# Replacements in a minibinder against a Poaceae EF-hand protein

The target is an EF-hand domain-containing protein from Poaceae.

Target sequence: MAAAPGRPVTVDFEALSYISSLVEAFQAFDSDNDGLVTAPELRGLLASLGLDKSEAEARDMLARADADRDGRLSVEELLDVMNAGELGLGALGELLQSALPALEAAGGALVGADELARAIGAVGGASAEDCAAIVECLDGDGDGAITIEEFRFMADLL

Starting binder sequence: DAEEIRRLMKKYREEAMETAREAARVARRIRRRAAAGDDDDDDEEDVKKFKKLMALLLLIIAIYLYLYYQLNN

Predicted starting complex, target first:
């Protein structure tokens, strides 16, 4: 008799879908990966709202959100500031990270529902149905798979 | 007041996420049409819509960062 699986991870698919959408929108917008918001851009945006800030004030606002202090706000830094614990996806992030060794050992460039379910099967914590839903959330165009690089990025982001 | 700022931050975070969802949907439509190779007039309208959604998203984020700064100073 196989050992009983561990406690399953509860996945908030609405939250996962929102994070995936945010990442996809900004990656399409910022195709040269030079960062999302700079101090001059923030100053201009605030001025359009009637909030006159100096460039030094806008830079200070970004510095309080920007962990790297390079003067540009990344998607990761924005998510940290805006999602401060409310999304509750840390357990899913840990589960996906636990699956990475098996996925990498399999040597495929793509992660589909079957690949994820097999990788998680030894660890437990998600059903095959949940694995399919997770891949669907991460696969923005619905072709049934994501790259191992995209999977790693999302596992580290969560 | 700090309680009101937190309430507004939650609201604008939710608005940002909803706007990002719609922007991602439009971006996917543009990519799928480009892959199919038949995208003249519909692509132009979708590109305009995407740019408007991203401008709105950036404005919402600017409001959120402003409120975040006010709360933490």
């Amino acid at each position: 008799m196989a050992a009983a699986p561990g406690r399953p991870v509860t996945v908030d698919f609405e939250a996962l879908s929102y994070i995936s959408s945010l990442v996809e929108a900004f990656q399409a917008f910022d195709s040269d990966n030079d960062g999302l918001v700079t101090a001059p851009e923030l100053r201009g945006l605030l001025a359009s709202l009637g909030l006159d800030k100096s460039e030094a004030e806008a830079r200070d606002m970004l510095a309080r959100a920007d962990a790297d202090r390079d003067g540009r706000l990344s998607v990761e830094e924005l998510l940290d500031v805006m999602n401060a614990g409310e999304l509750g996806l840390g357990a899913l992030g840990e589960l996906l990270q636990s699956a990475l060794p098996a996925l990498e050992a399999a040597g495929g460039a793509l992660v589909g529902a079957d690949e994820l379910a097999r990788a998680i099967g030894a660890v437990g914590g998600a059903s095959a149905e949940d694995c399919a839903a997770i891949v669907e959330c991460l696969d923005g165009d619905g072709d049934g798979a994501i790259t191992i690089e995209e999977f790693r990025f999302m596992a580290d982001l969560l | 007041d700090a309680e009101e700022i937190r309430r507004l931050m939650k609201k604008y975070r939710e608005e940002a996420m909803e706007t990002a969802r719609e922007a991602a949907r439009v971006a996917r439509r543009i990519r799928r049409r480009a892959a199919a190779g038949d995208d003249d007039d519909d692509d132009e309208e979708d590109v305009k819509k995407f740019k408007k959604l991203m401008a709105l998203l950036l404005l919402i984020i600017a409001i959120y960062l402003y409120l975040y700064y006010q709360l933490n100073n």

All structures and binding effects described here are computed predictions, not experimental findings.

## The middle of helix 2 and the face of helix 1

The first design combines L58G, Y64I and Y66F in binder helix 2 and is predicted to be harmful. In the starting binder, L58 rests against target F29 and L45, Y64 contacts target M82 and hydrogen-bonds to the V81 backbone, and Y66 lies against target L51 and K53. The variant cannot be placed reliably on the target. Losing the leucine side chain or the tyrosine hydrogen bond could matter, but the effects are not separable.

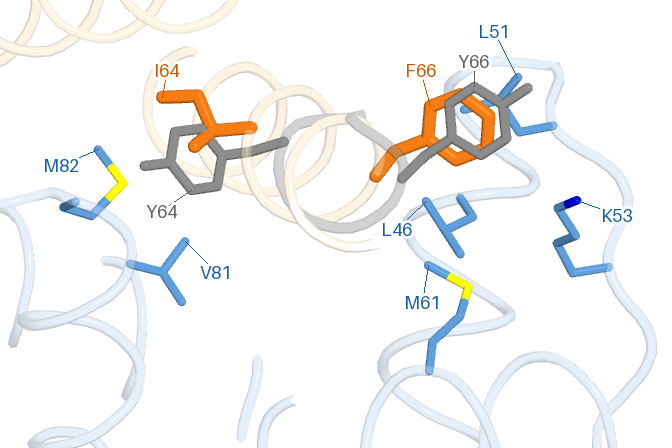
Binder Y66F and Y64I, with old side chains in gray, new ones in orange, and target residues including L51, K53, V81 and M82 in blue. Throughout, dashed lines are the polar contacts of just the one model drawn; the text counts only contacts that most of the models share.

R13N with E14L, in helix 1, comes out ahead in the prediction and becomes the parent sequence. Binder N13 still touches target M82 but lacks the arginine's hydrogen bond to that backbone and its salt bridge with target E86. Binder position 14 has no steady contact before or after, so the contacts do not explain the gain.

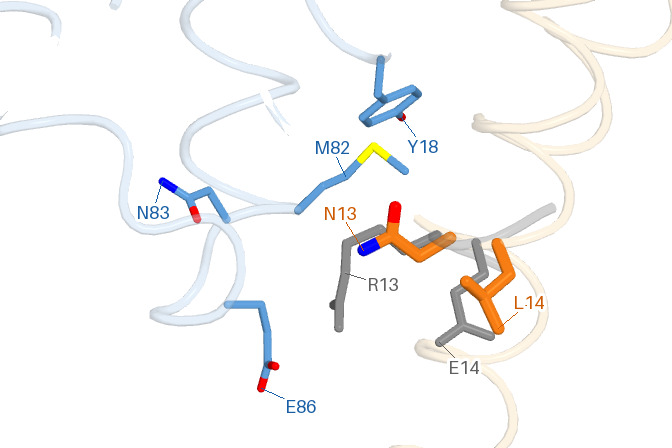
Binder R13N and E14L with target Y18, M82, N83 and E86.

A design carrying N13R, A27D and L59G falls far behind in the prediction. In the parent sequence, N13 touches target M82, A27 grazes target A28, and L59 sits against target L45 and L49. No dependable complex emerges for the variant. A charge in the tight space at binder position 27 and the loss of a nonpolar side chain at 59 are both possible causes.

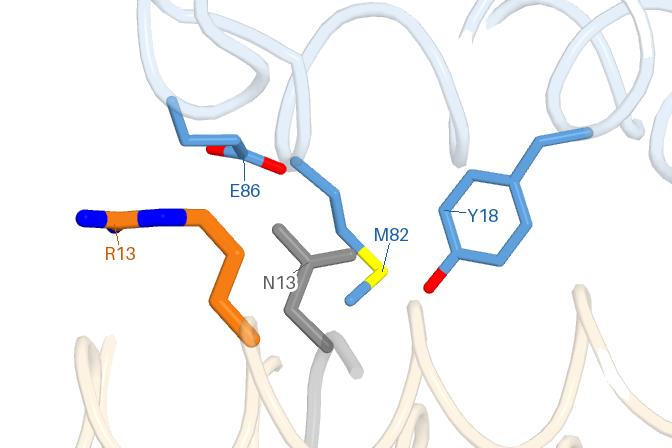
Binder N13R with target Y18, M82 and E86.

The adjacent helix 1 replacements A16Y and M17F are together predicted to be harmful. Binder A16 only brushes target Y18 and M82, whereas Y16 packs against M82. Binder F17 keeps the methionine's contact with target Y18 and adds L87. Despite new polar contacts elsewhere, binder N13, A20 and A24 lose their packing against target M82, L22 and E24, respectively, suggesting that the added bulk shifts the helix.

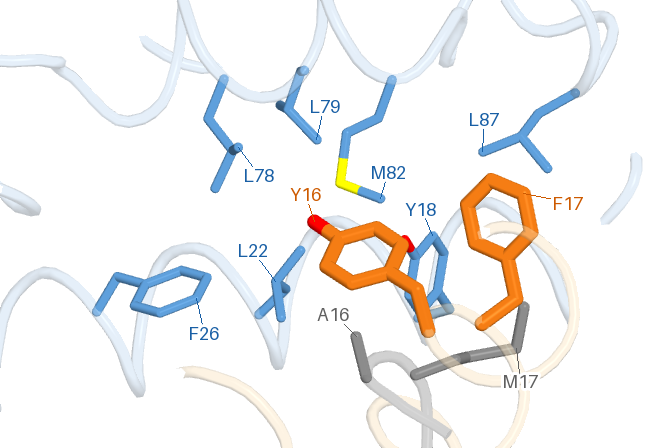
Binder A16Y and M17F with target residues including Y18, L22, M82 and L87.

## The helix ends and flanking contacts

Y69P, near the end of helix 2, is predicted to be harmless but brings no gain, so the parent sequence stays. The tyrosine hydrogen-bonds to target D60 and lies against D60, M61 and R64, while proline retains only R64. Other contacts are both gained and lost. Proline usually disrupts helices and may be tolerated here because little helix follows it.

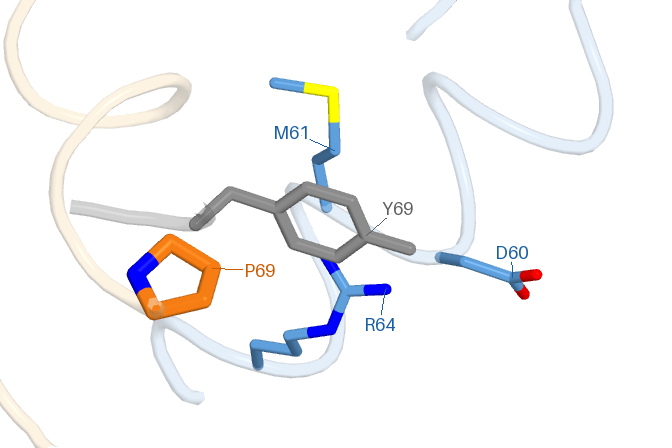
Binder Y69P with target D60, M61 and R64.

R21T with R28L, in helix 1, comes out behind in the prediction. Binder R21 only skims target S21 in the parent sequence, but R28 contacts target G140 and forms a salt bridge with E24. The variant's placement is uncertain. Removing positive charge opposite an acidic surface is a plausible cost, although neither replacement is tested alone.

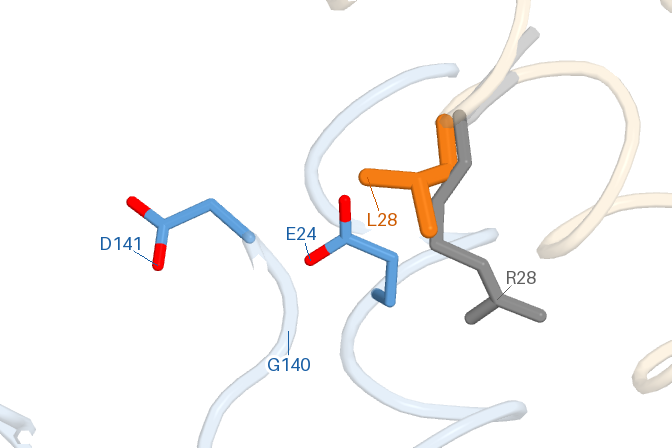
Binder R28L with target E24, G140 and D141.

The combination of D1S, N13R and L59G comes out level in the prediction and is not retained. Binder position 1 has no steady contact either way, R13 regains the salt bridge with target E86, and G59 keeps little of the leucine's contact with target L45 and L49. Since N13R and L59G are tolerated here, A27D is the likely cause of the large loss in the earlier design that shared them.

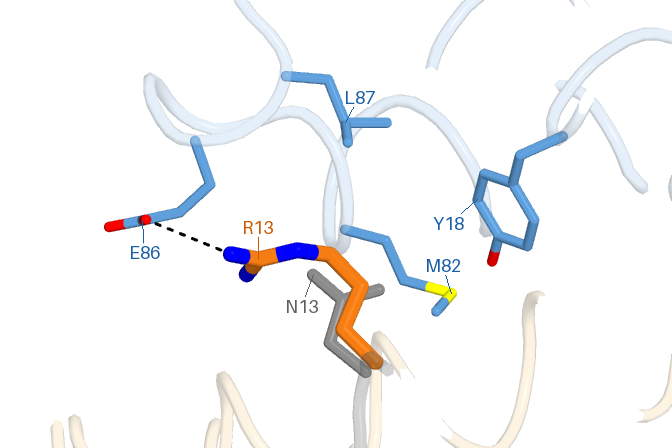
Binder N13R with target Y18, M82, E86 and L87.

D42E, early in helix 2, is predicted to be neutral and is not carried forward. Neither side chain makes lasting contact with the target, and the replacement preserves the negative charge.

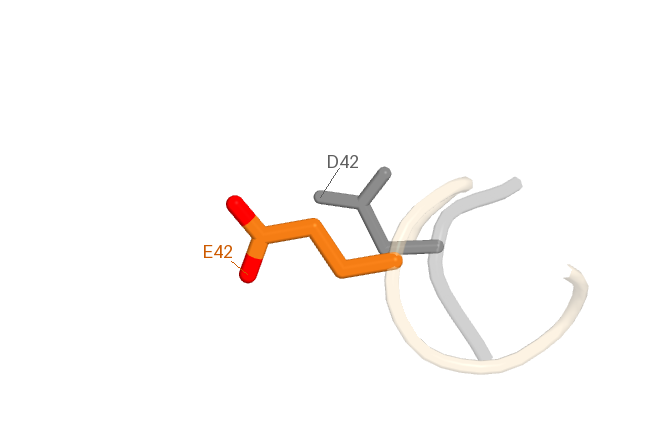
Binder D42E, with no target residue near enough to draw.

Together, A20K, L57Q and N73M are predicted to be very harmful. In the parent sequence, A20 in helix 1 meets target L22, L57 in helix 2 meets target F26, and the terminal N73 hydrogen-bonds to target R64. The variant has no reliable bound arrangement. Lysine and glutamine probably suit those nonpolar partners poorly, since burying charged or polar groups strips them of water, and methionine cannot reproduce the asparagine's hydrogen bonding.

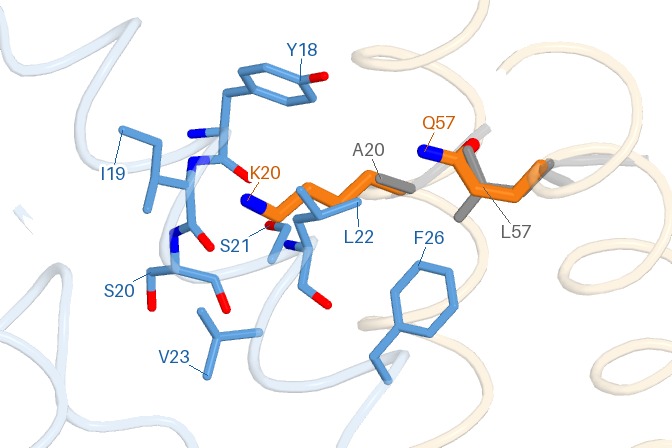
Binder A20K and L57Q, overlaid on the parent sequence's pose, with target residues including L22 and F26.

Y68W, late in helix 2, leaves the prediction about unchanged and is not adopted. Tryptophan keeps the tyrosine's contact with target V81 and also reaches R64 and A65, while binder R21 and R28 gain polar contacts. The larger ring appears to fit, but added contact does not by itself improve a design.

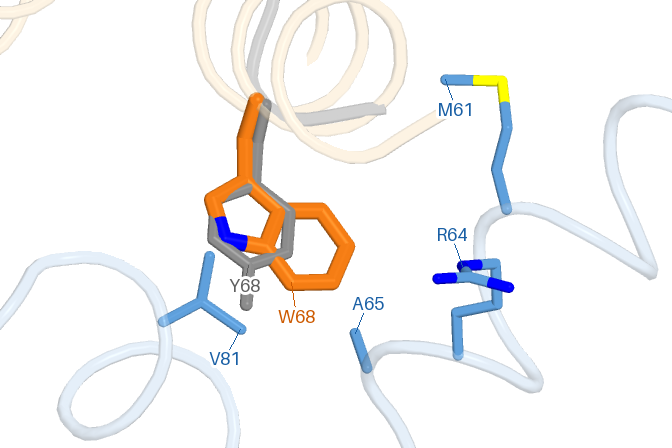
Binder Y68W with target M61, R64, A65 and V81.

## Helix 1 and its surroundings

M17F alone comes out far ahead in the prediction and enters the parent sequence. Where methionine touches only target Y18, phenylalanine lies among Y18, I19, L22, L79, M82 and L87, and binder R21 now settles against target Y18 and S21. The rigid ring appears to fill a hydrophobic pocket that methionine leaves largely unused. The earlier A16Y and M17F design differs only by A16Y, which marks that tyrosine as harmful beside F17, perhaps through crowding near target M82.

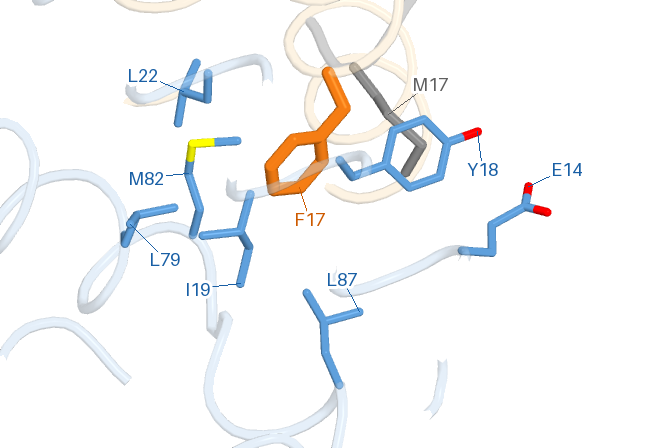
Binder M17F with target residues including Y18, I19, L22, L79, M82 and L87.

A20F with R31Y is predicted to be strongly harmful. Binder A20 fits against target L22, and R31 forms salt bridges with target E24 and D141. The new side chains cannot be positioned with confidence. Phenylalanine may be too large for the alanine's space, and tyrosine lacks the charge that pairs with the acidic residues, so either could account for the loss.

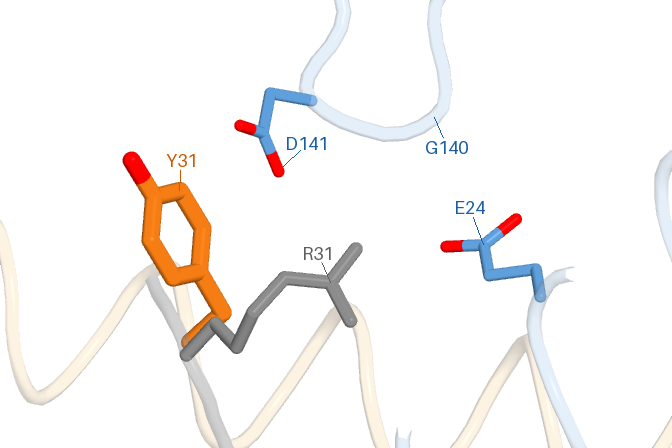
Binder R31Y, overlaid on the parent sequence's pose, with target E24, G140 and D141.

D38E, in the loop between the helices, is predicted to be harmless, with no benefit, and the parent sequence is kept. Neither aspartate nor glutamate engages the target steadily from this position.

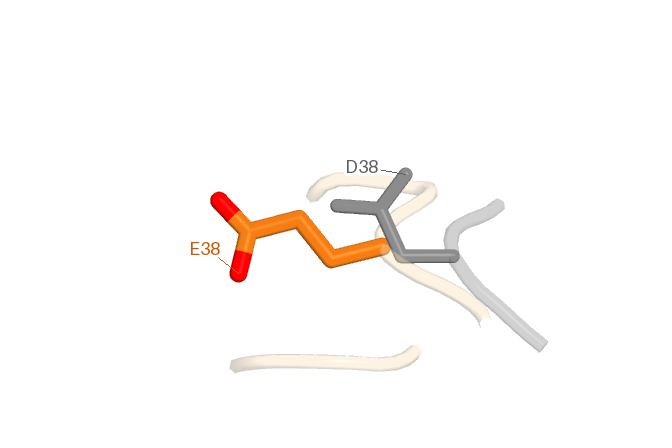
Binder D38E, with no target residue close enough to show.

A design with N13R, F17Y and A34R is predicted to be helpful and becomes the parent sequence. Binder R13 keeps the packing and backbone hydrogen bond that N13 makes with target M82 in this background, and adds a salt bridge with E86. Binder Y17 retains target Y18, M82 and L87 but loses I19, L22 and L79. Binder position 34 has no steady contact in either form, and R21 gains a hydrogen bond to target S17. The new polar contacts may outweigh the reduced packing, but no single replacement can be credited.

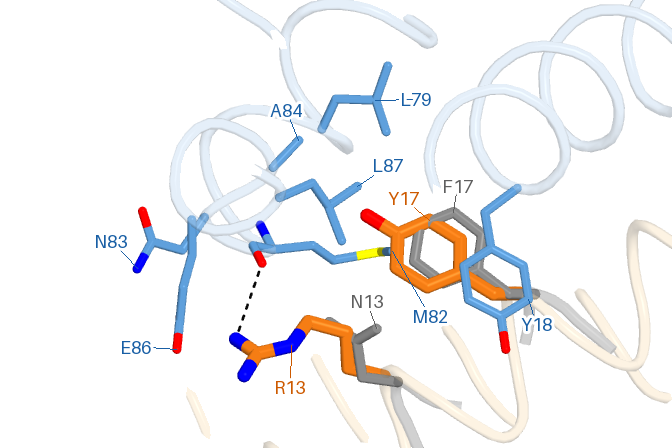
Binder F17Y and N13R with target residues including Y18, M82, E86 and L87.

Y17R paired with F50Y comes out far behind in the prediction. In the parent sequence, Y17 lies against target Y18, M82 and L87, and F50 in helix 2 rests on target A28 and F29. The variant yields no trustworthy complex. Both replacements add polarity at largely nonpolar contacts, a charge in one case and a hydroxyl in the other, which may explain the loss.

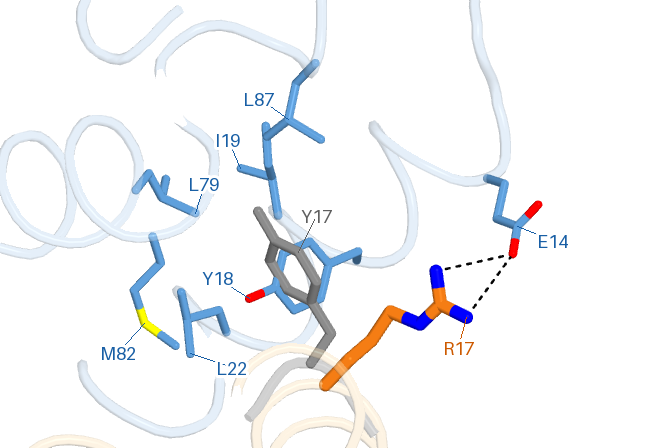
Binder Y17R with target residues including Y18, L22, M82 and L87.

Combining Y17R, R21D and R28H is predicted to be very harmful. Besides the ring at binder position 17, this removes R21, which forms a salt bridge with target E14 and a hydrogen bond to S17, and R28, which pairs with target E24. The new contacts are uncertain, but aspartate could repel target E14, and the mostly neutral histidine is a poor substitute in a salt bridge.

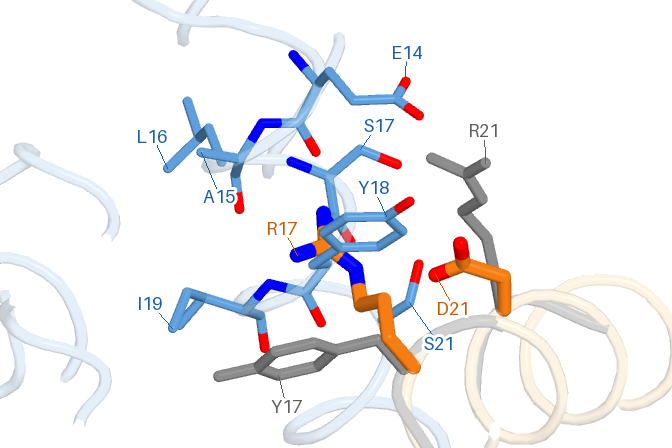
Binder Y17R and R21D, overlaid on the parent sequence's pose, with target residues including E14, S17, Y18 and S21.

Y17R by itself falls far behind the parent sequence in the prediction. Arginine still touches target Y18 and hydrogen-bonds to N83, but gives up M82 and L87. Binder L14 and E18 also lose their packing and hydrogen bond, respectively, with target Y18. The new hydrogen bond apparently cannot compensate for the lost nonpolar packing. This replacement is enough to produce a large loss, so the effects of F50Y, R21D and R28H remain unresolved.

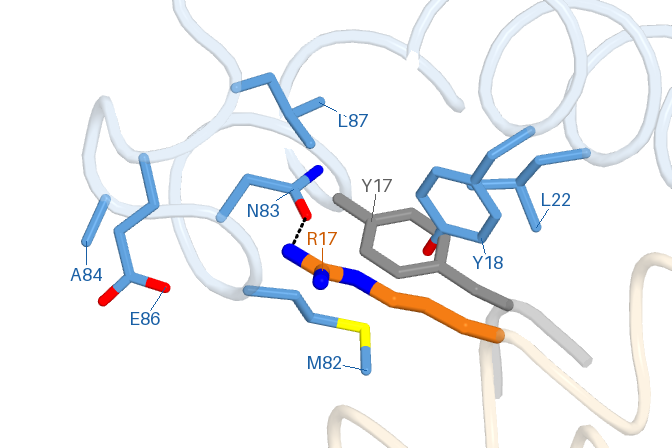
Binder Y17R with target residues including Y18, M82, N83 and L87.

## The whole interface

The best design comes from the N13R, F17Y and A34R step. It is far ahead of the start in the prediction, with a confidently modelled interface. Because binder position 13 returns to arginine, its net replacements are E14L, M17Y and A34R.

Final binder sequence: DAEEIRRLMKKYRLEAYETAREAARVARRIRRRRAAGDDDDDDEEDVKKFKKLMALLLLIIAIYLYLYYQLNN

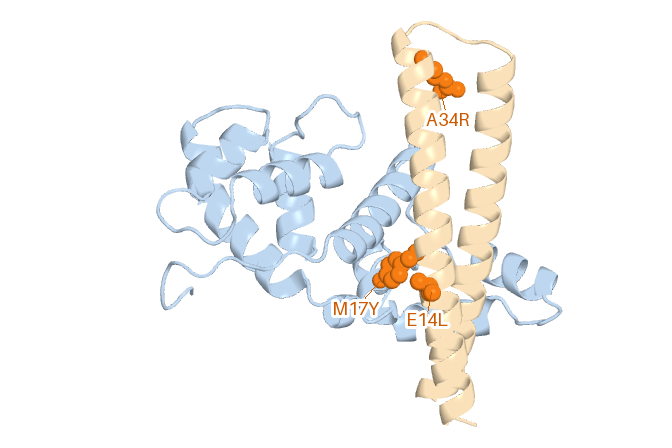
The final complex, with the target in pale blue, the binder in pale orange, and side chains that differ from the start as orange spheres.

The predictions most clearly favor an aromatic side chain at binder position 17, facing target Y18, M82 and L87. Phenylalanine gives a large gain alone, tyrosine serves in the best design, and arginine is strongly disfavored. Nearby, they favor keeping alanine at binder position 16 and probably at 20 and 27, where the evidence against bulk or charge comes from combined replacements.

Along helix 1, the favored designs keep binder R21, R28 and R31 opposite the acidic target residues E14, E24 and D141, although none of these arginines is tested alone. Binder position 13 accepts asparagine or arginine, with arginine reaching target E86.

On helix 2, the favored designs hold nonpolar F50, M54, L57 and L58 against the target surface around F26, F29 and L45, with binder Y64 hydrogen-bonded to the backbone of target V81. Combinations that put a polar residue at binder position 57 or glycine at 58 come out behind. Binder positions 59, 68 and 69 tolerate the replacements tried, and conservative changes away from the target bring nothing. Overall, the predictions favor an aromatic anchor with small neighbors, an intact hydrophobic face, and positive charge beside the target's acidic residues.